Researcher: The target is an archaeal MPN domain-containing protein, with this sequence: MQQISRIDRETLGFILGASRSSHPREFAGVLRAAGDVVKEVLILPGTLSSDESAVLRLHMLPIDPSACGTVHSHPSTSASPSGEDLAMFAKFGYIHIIAASPYDERSWKAYNHRGEEVILEVVG

The starting minibinder is: QLLFSALANAGGKGYRVEAVERVYAEFKKRYPNSKKADKVYERNKKKAEKKGPEYITSKEMMALLAEFEKEIQ

Structure prediction before any mutation:
Amino acid sequence: MQQISRIDRETLGFILGASRSSHPREFAGVLRAAGDVVKEVLILPGTLSSDESAVLRLHMLPIDPSACGTVHSHPSTSASPSGEDLAMFAKFGYIHIIAASPYDERSWKAYNHRGEEVILEVVG
Amino acid sequence: QLLFSALANAGGKGYRVEAVERVYAEFKKRYPNSKKADKVYERNKKKAEKKGPEYITSKEMMALLAEFEKEIQ
Repeated sequence: MQQISRIDRETLGFILGASRSSHPREFAGVLRAAGDVVKEVLILPGTLSSDESAVLRLHMLPIDPSACGTVHSHPSTSASPSGEDLAMFAKFGYIHIIAASPYDERSWKAYNHRGEEVILEVVG
Repeated sequence: QLLFSALANAGGKGYRVEAVERVYAEFKKRYPNSKKADKVYERNKKKAEKKGPEYITSKEMMALLAEFEKEIQ
């Protein structure tokens, strides 16, 4: 699988809009890629907070070769991962997006499975 | 705006059938007498039931909303 390096503008717009509408509840989903581009979100109910049951629910999803990681929103202004987020990142997927209030182009960040920030180029 | 209102009010398991139900409910609040929205609903409900219990994607959600919005023009 090619490394994920880009995100489709429409997909990012969906993530930010869905997060804003869900506030103060978390928006959560599974990221799907075409090539190195995040192109789609599988919308999930509830939170992906990283207790063991949340990780088990992610692994119970149908097999999806295009699944590359997760997205969720924080109700706070911080797009930094919590300890629970870091534990989930280590166990599921390759790329992870956190969107934080106010859910605009400057209030989201991406991370690899080790919780290190990565830069995704917005395309489209 | 309707897209994100439907998402914010979705309390179910996130399956396609539930998404169709929630979007239709929001449209009927605004357009209670629309027979065209009823047709869009029945068509999409049947499609979702045939696919079984799968979560909806962002692209599918946008397409569903576009169908409803087109019918109220």

Modeller: All structures and binding outcomes here are computed predictions, not experimental measurements.

Researcher: The first step is L3Y+A8R+T57S+M62I on the binder. What does it change?

Modeller: In the binder's loops, L3 has no regular partner, A8 grazes target S21 and R25, and T57 hydrogen-bonds to target E40. M62, in helix 3, rests on target F14. The variant ranks about level with the start, which stays. Y3 reaches target F14, R8 meets target S22 and bonds to the S21 backbone, S57 keeps its bond, and I62 touches target E10 and F14. Extra contacts alone evidently don't guarantee a gain.

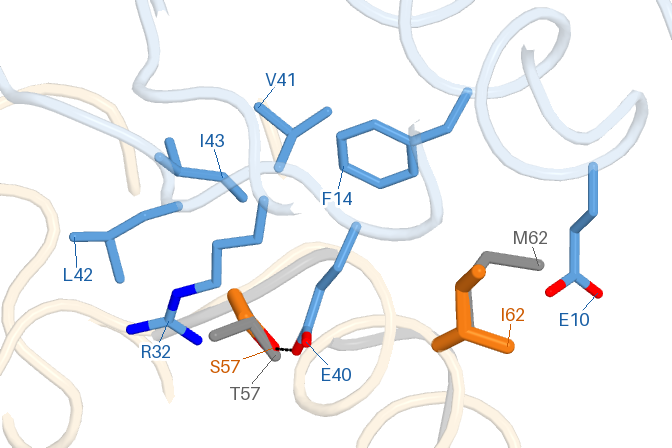
T57S and M62I near target E10, F14 and E40, with old side chains gray, new ones orange and target residues blue. In every panel, a dashed line is a polar contact in that particular model; some don't hold up in repeat predictions, and the text doesn't count them.

Researcher: What about L7M+K59A+E60F+M61T?

Modeller: Loop residue L7 lies against target F14. In helix 3, K59 leans on target E40, E60 has no lasting contact, and M61 skims target I43. This ranks lower than the start, and its placement is uncertain. Losing lysine's positive charge beside the acidic E40 may hurt, but the edits can't be separated.

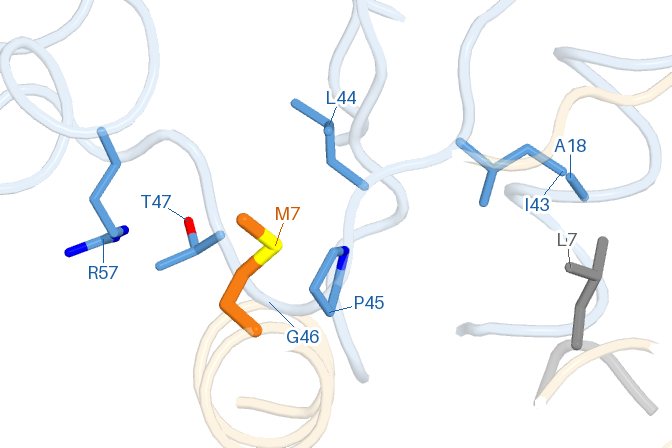
L7M laid onto the earlier pose, near target A18, I43 and P45.

Researcher: And L3V+L7F+S58K?

Modeller: L3 is free and L7 touches target F14. S58, in helix 3, nestles against target F14 and V41, hydrogen-bonding to the V41 backbone through both its own backbone and its hydroxyl. The predicted effect is negative, with no dependable pose. Lysine is probably too long for serine's space, though the other edits could contribute.

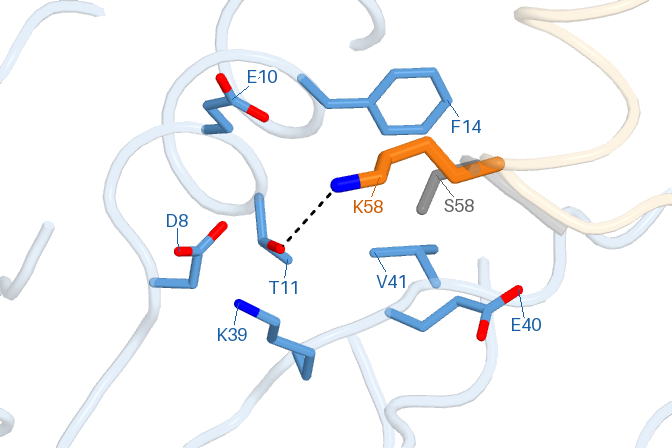
S58K beside target F14, E40 and V41.

Researcher: How does F4W+A8T+K13R+K59L fare?

Modeller: Loop residue F4 covers F14, G17 and A18 on a target helix. A8 brushes target S21 and R25, loop residue K13 brushes target P45, and K59 meets target E40. It scores below the start, and the new contacts can't be trusted. The small G17 and A18 may leave room for phenylalanine but not tryptophan, although losing K59 is another candidate.

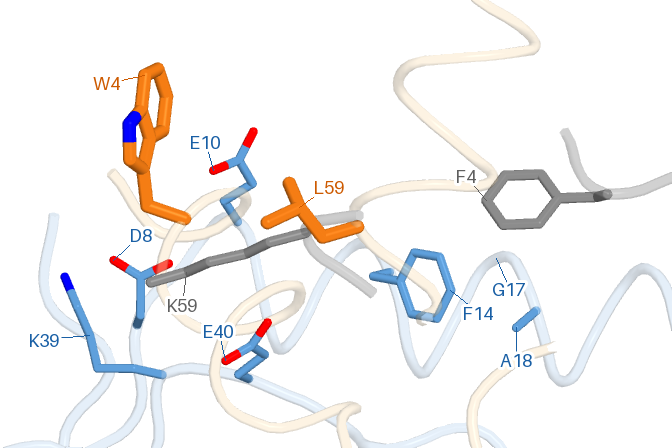
F4W and K59L overlaid on the earlier pose, with target F14, G17, A18 and E40.

Researcher: What does L3I do by itself?

Modeller: L3 makes no sustained contact with the target. The ranking is essentially unchanged, so the start remains. Isoleucine finds no partner either, suggesting that this position contributes little.

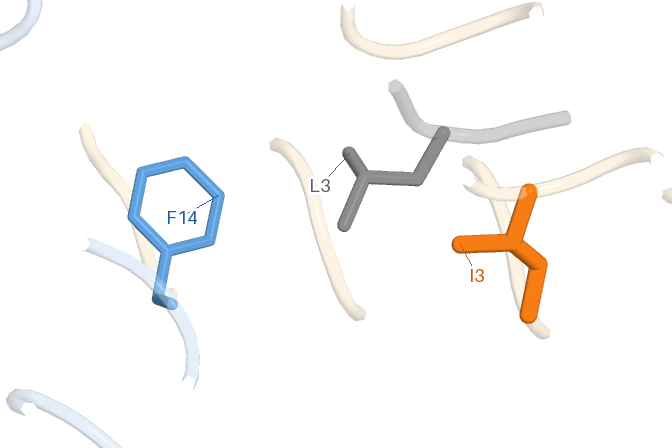
L3I shown with target F14.

Researcher: Next is L3S+N9H+Y55I+S58H.

Modeller: Besides the free L3 and the V41-bonded S58, this replaces two loop residues: N9, which just reaches target R25, and Y55, which spreads over target L42, L44, P45 and L61. It is inferior to the start by the score, with no reliable placement. A histidine ring crowding the serine site is a plausible cause, though not an isolated one.

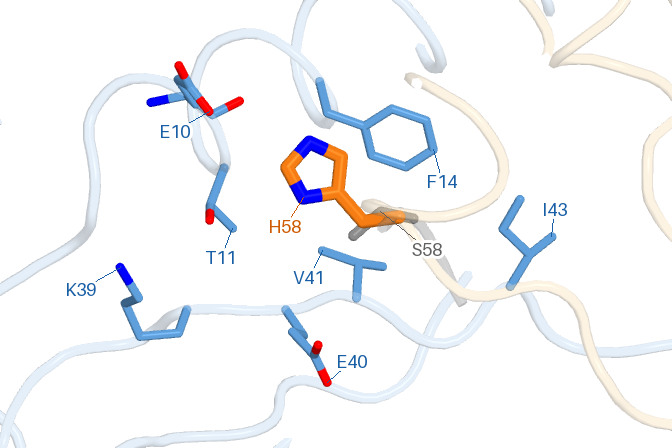
S58H among target F14, E40, V41 and I43.

Researcher: Does L7I make a difference?

Modeller: L7 sits against target F14. The variant scores about the same as the start and isn't kept. Isoleucine retains that contact and adds target A18, so the two similarly sized hydrophobic residues appear interchangeable here.

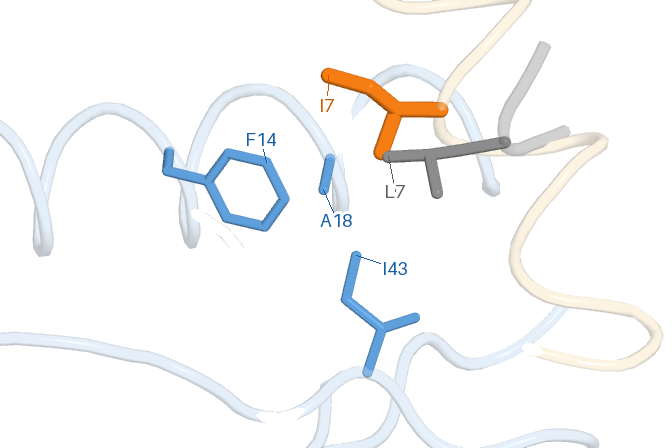
L7I near target F14, A18 and I43.

Researcher: And Y55L alone?

Modeller: The tyrosine spans target L42, L44, P45 and L61. The predicted effect is neutral, leaving the start in place. Leucine keeps only target L42, while binder M62 gains target E10. The ring's wider reach seems dispensable.

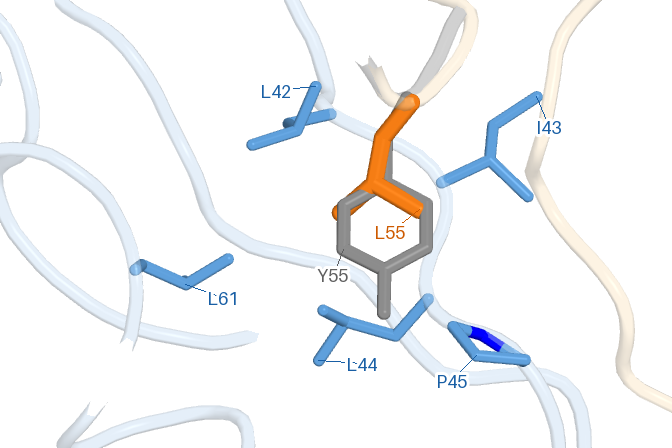
Y55L with target L42, L44, P45 and L61.

Researcher: What happens with S58L?

Modeller: S58 tucks against target F14 and bonds to the backbone of target V41. The edit ranks worse than the start, and no clear binding mode emerges. Here the position is isolated. Leucine adds bulk and lacks the hydroxyl, so it probably disrupts the close approach to the target's strand.

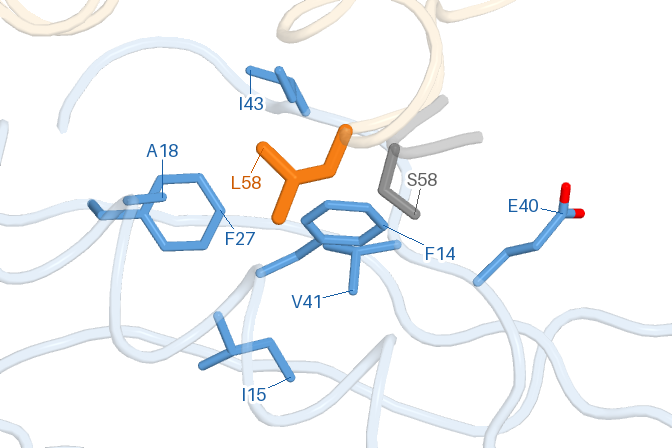
S58L amid target F14, V41 and I43.

Researcher: How about G14L?

Modeller: Binder G14 is a loop residue in faint contact with target P45. Leucine there scores below the start, leaving the pose unresolved. So light a contact explains little, but the loop may need glycine's flexibility or small size.

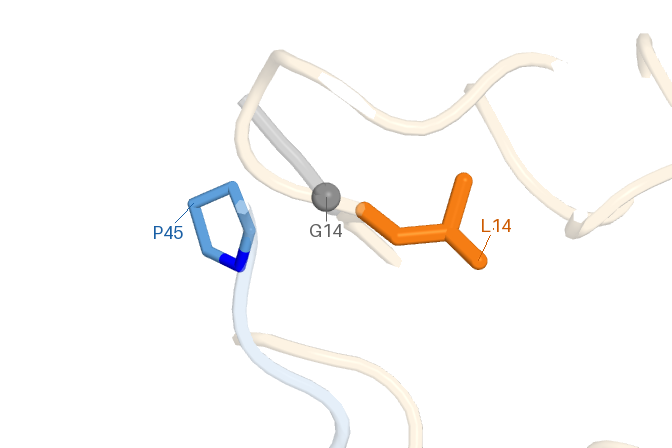
G14L next to target P45.

Researcher: What does L7A+Y55L give?

Modeller: L7 touches target F14, and Y55 covers the patch around target L42. The pair ranks higher than the start and becomes the best design so far. A7 has no stable contact, L55 holds target L42, and M62 picks up target E10. Since Y55L alone is neutral, the gain seems to need L7A, by itself or in combination. The contacts don't reveal why.

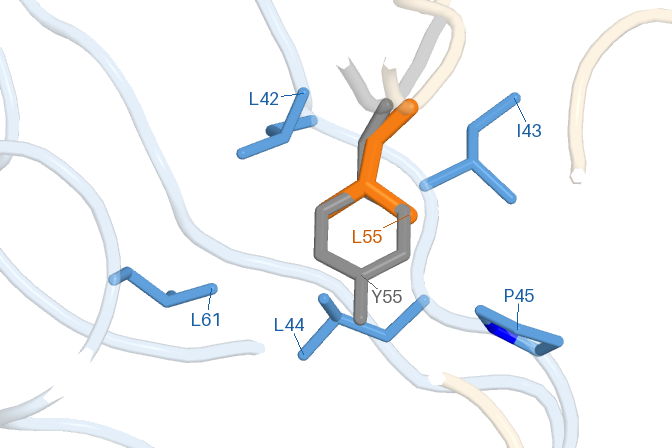
Y55L alongside target L42, L44, P45 and L61.

Researcher: From that design, what about L55K+S58V?

Modeller: L55 rests on target L42, and S58 bonds to target V41. This ranks far lower, without a credible pose. Lysine brings charge to a hydrophobic contact, and valine replaces a hydrogen-bonding side chain with a branched, nonpolar one. Either could be responsible.

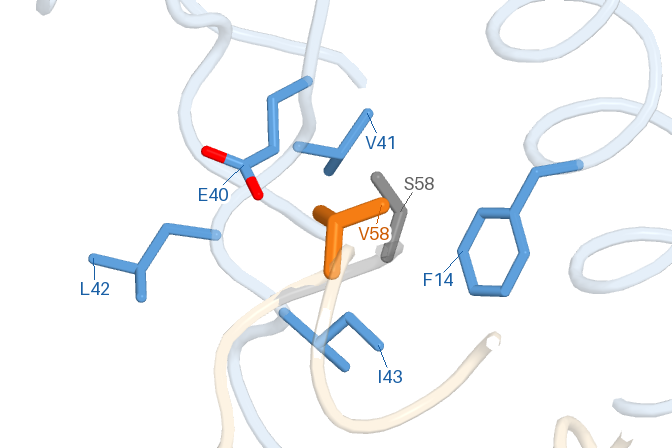
S58V placed on the earlier pose, near target F14, V41 and L42.

Researcher: And Q1A+Y15T+T57V?

Modeller: Loop residues Q1 and Y15 have no persistent partners, while T57 touches and hydrogen-bonds to target E40. The variant scores below the best design so far, and its position on the target is unclear. Valine resembles threonine in shape but can't donate a side-chain hydrogen bond to the carboxylate, making T57V the likeliest cause, though unproven.

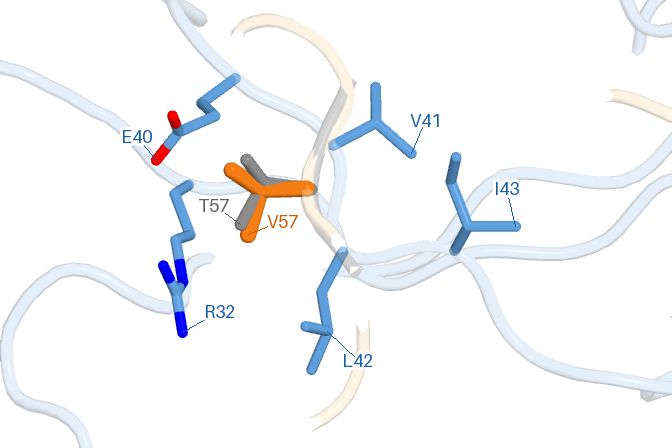
T57V near target R32, E40 and L42.

Researcher: What comes of A6N+L55E+I56T+M62A?

Modeller: Loop residue A6 is unengaged, L55 meets target L42, and M62 meets target E10 and F14. I56, in the loop before helix 3, lies against target I43, their backbones hydrogen-bonded. The predicted effect is strongly negative, with no trustworthy arrangement. Stripping several hydrophobic contacts at once probably costs too much.

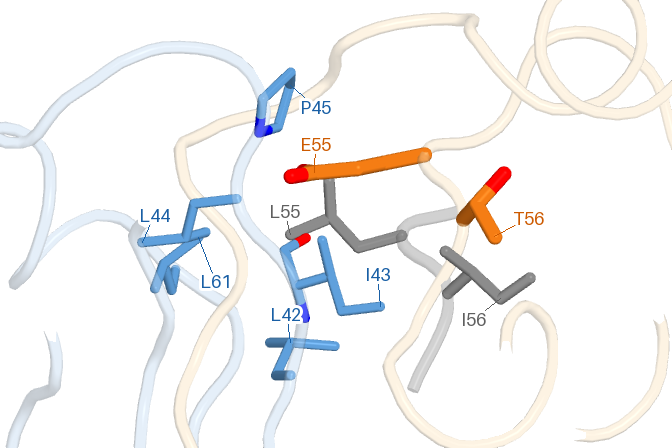
L55E and I56T superposed on the earlier pose, with target L42, I43 and L44.

Researcher: Next is A7V+R16M+I56V.

Modeller: Neither A7 nor R16, in helix 1, holds onto the target, while I56 pairs with target I43. This is superior by the score and is carried forward. The pose shifts: V7 reaches target F27, V56 preserves the backbone bond and packing, and M16 stays unengaged. The smaller valine at 56 might let the binder settle differently, but no single edit can take the credit.

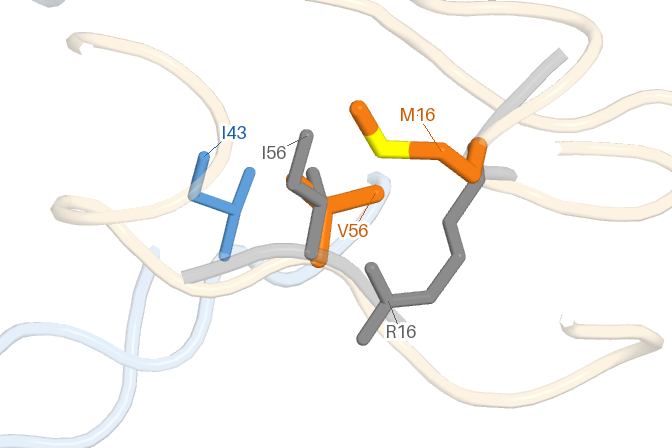
I56V and R16M, shown with target I43.

Researcher: What does M61N do on that background?

Modeller: Binder M61 now lies across target F14 and I43. Replacing it ranks far worse, so methionine stays. Asparagine still touches both residues, though the pose moves again. A short polar amide is probably a poor match for that hydrophobic surface, so keeping the same neighbours isn't enough.

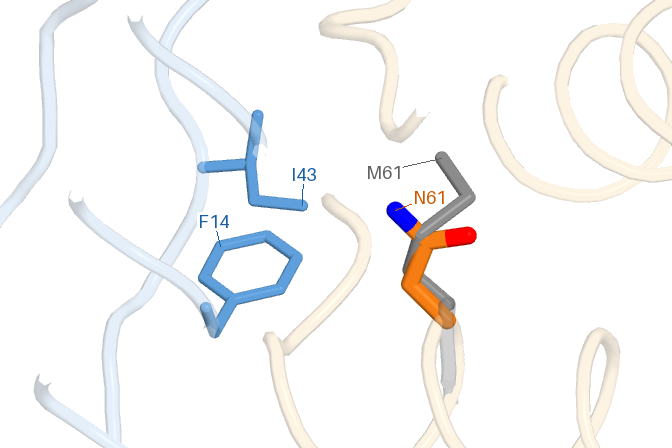
M61N beside target F14 and I43.

Researcher: And Y15T on its own?

Modeller: In the current pose, Y15 contacts target P45 and hydrogen-bonds to target R57. The edit scores above the best design so far and is adopted. Threonine gives up both contacts, while binder A8 settles against target S21 and S22. Removing the ring may let the loop sit more comfortably. This adds suspicion to T57V in the earlier step containing Y15T, although the background differs.

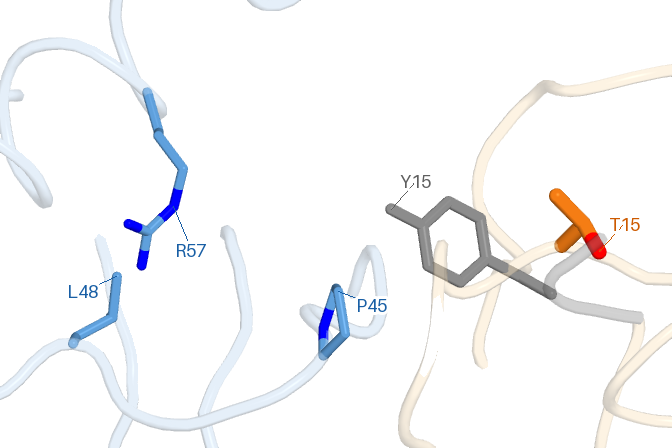
Y15T with target P45, L48 and R57.

Researcher: How does L2Y+L3N+E54G+I72V compare?

Modeller: L2, L3 and E54 are in loops, I72 is in helix 3, and none consistently touches the target. The predicted effect is positive, and the edits are kept. The replacements make no lasting contacts either, and A8 loses target S21 and S22, so the contacts don't account for the gain.

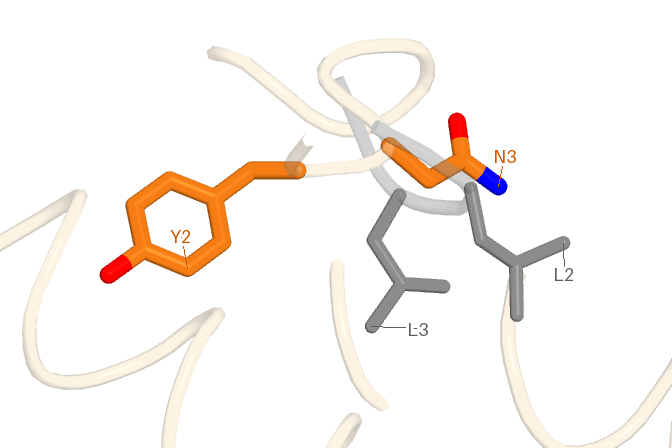
L2Y and L3N, with the old binder laid onto the new pose and no target residue close enough to draw.

Researcher: Which design is best overall?

Modeller: That one, carrying L2Y+L3N+L7V+Y15T+R16M+E54G+Y55L+I56V+I72V relative to the start. It ranks far higher than the start, and its predicted interface is confident. Its sequence is: QYNFSAVANAGGKGTMVEAVERVYAEFKKRYPNSKKADKVYERNKKKAEKKGPGLVTSKEMMALLAEFEKEVQ

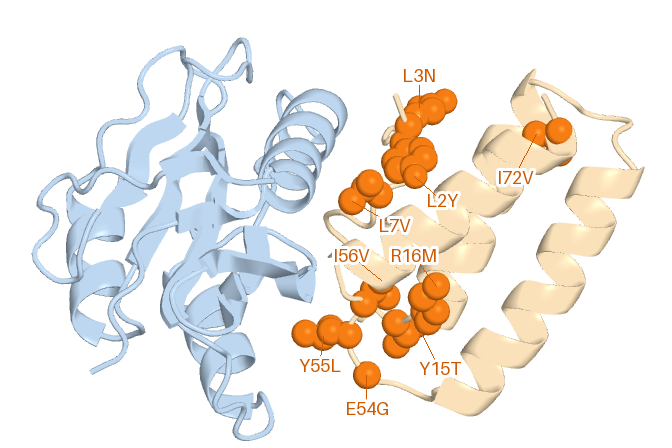
The final complex, with the target pale blue, the binder pale orange and side chains that differ from the start as orange spheres.

Researcher: So what does this target want from a binder?

Modeller: The predictions favor a segment lying closely along the target strand from E40 to I43. Binder position 55 suits leucine or tyrosine against target L42, and 56 suits valine or isoleucine, backbone-bonded to target I43. Position 57 appears to need a hydroxyl for target E40. Position 58 favors serine, bonded to the target V41 backbone, and every variant with something larger there ranks lower.

They also favor hydrophobic cover around the target's helix: binder F4 on target F14, G17 and A18, with its backbone bonded to target S21; a compact V7 on target A18 and F27; M61 on target F14 and I43; and M62 on target E10 and F14.

The clearest things to avoid in the binder are bulk at 58, leucine in place of G14, and a polar residue like asparagine at 61. In the later pose, threonine is also preferred to tyrosine at 15. Combined edits argue more tentatively against charge at 55, tryptophan at 4, and losing K59, the hydroxyl at 57 or the hydrophobic side chains at 56 and 62.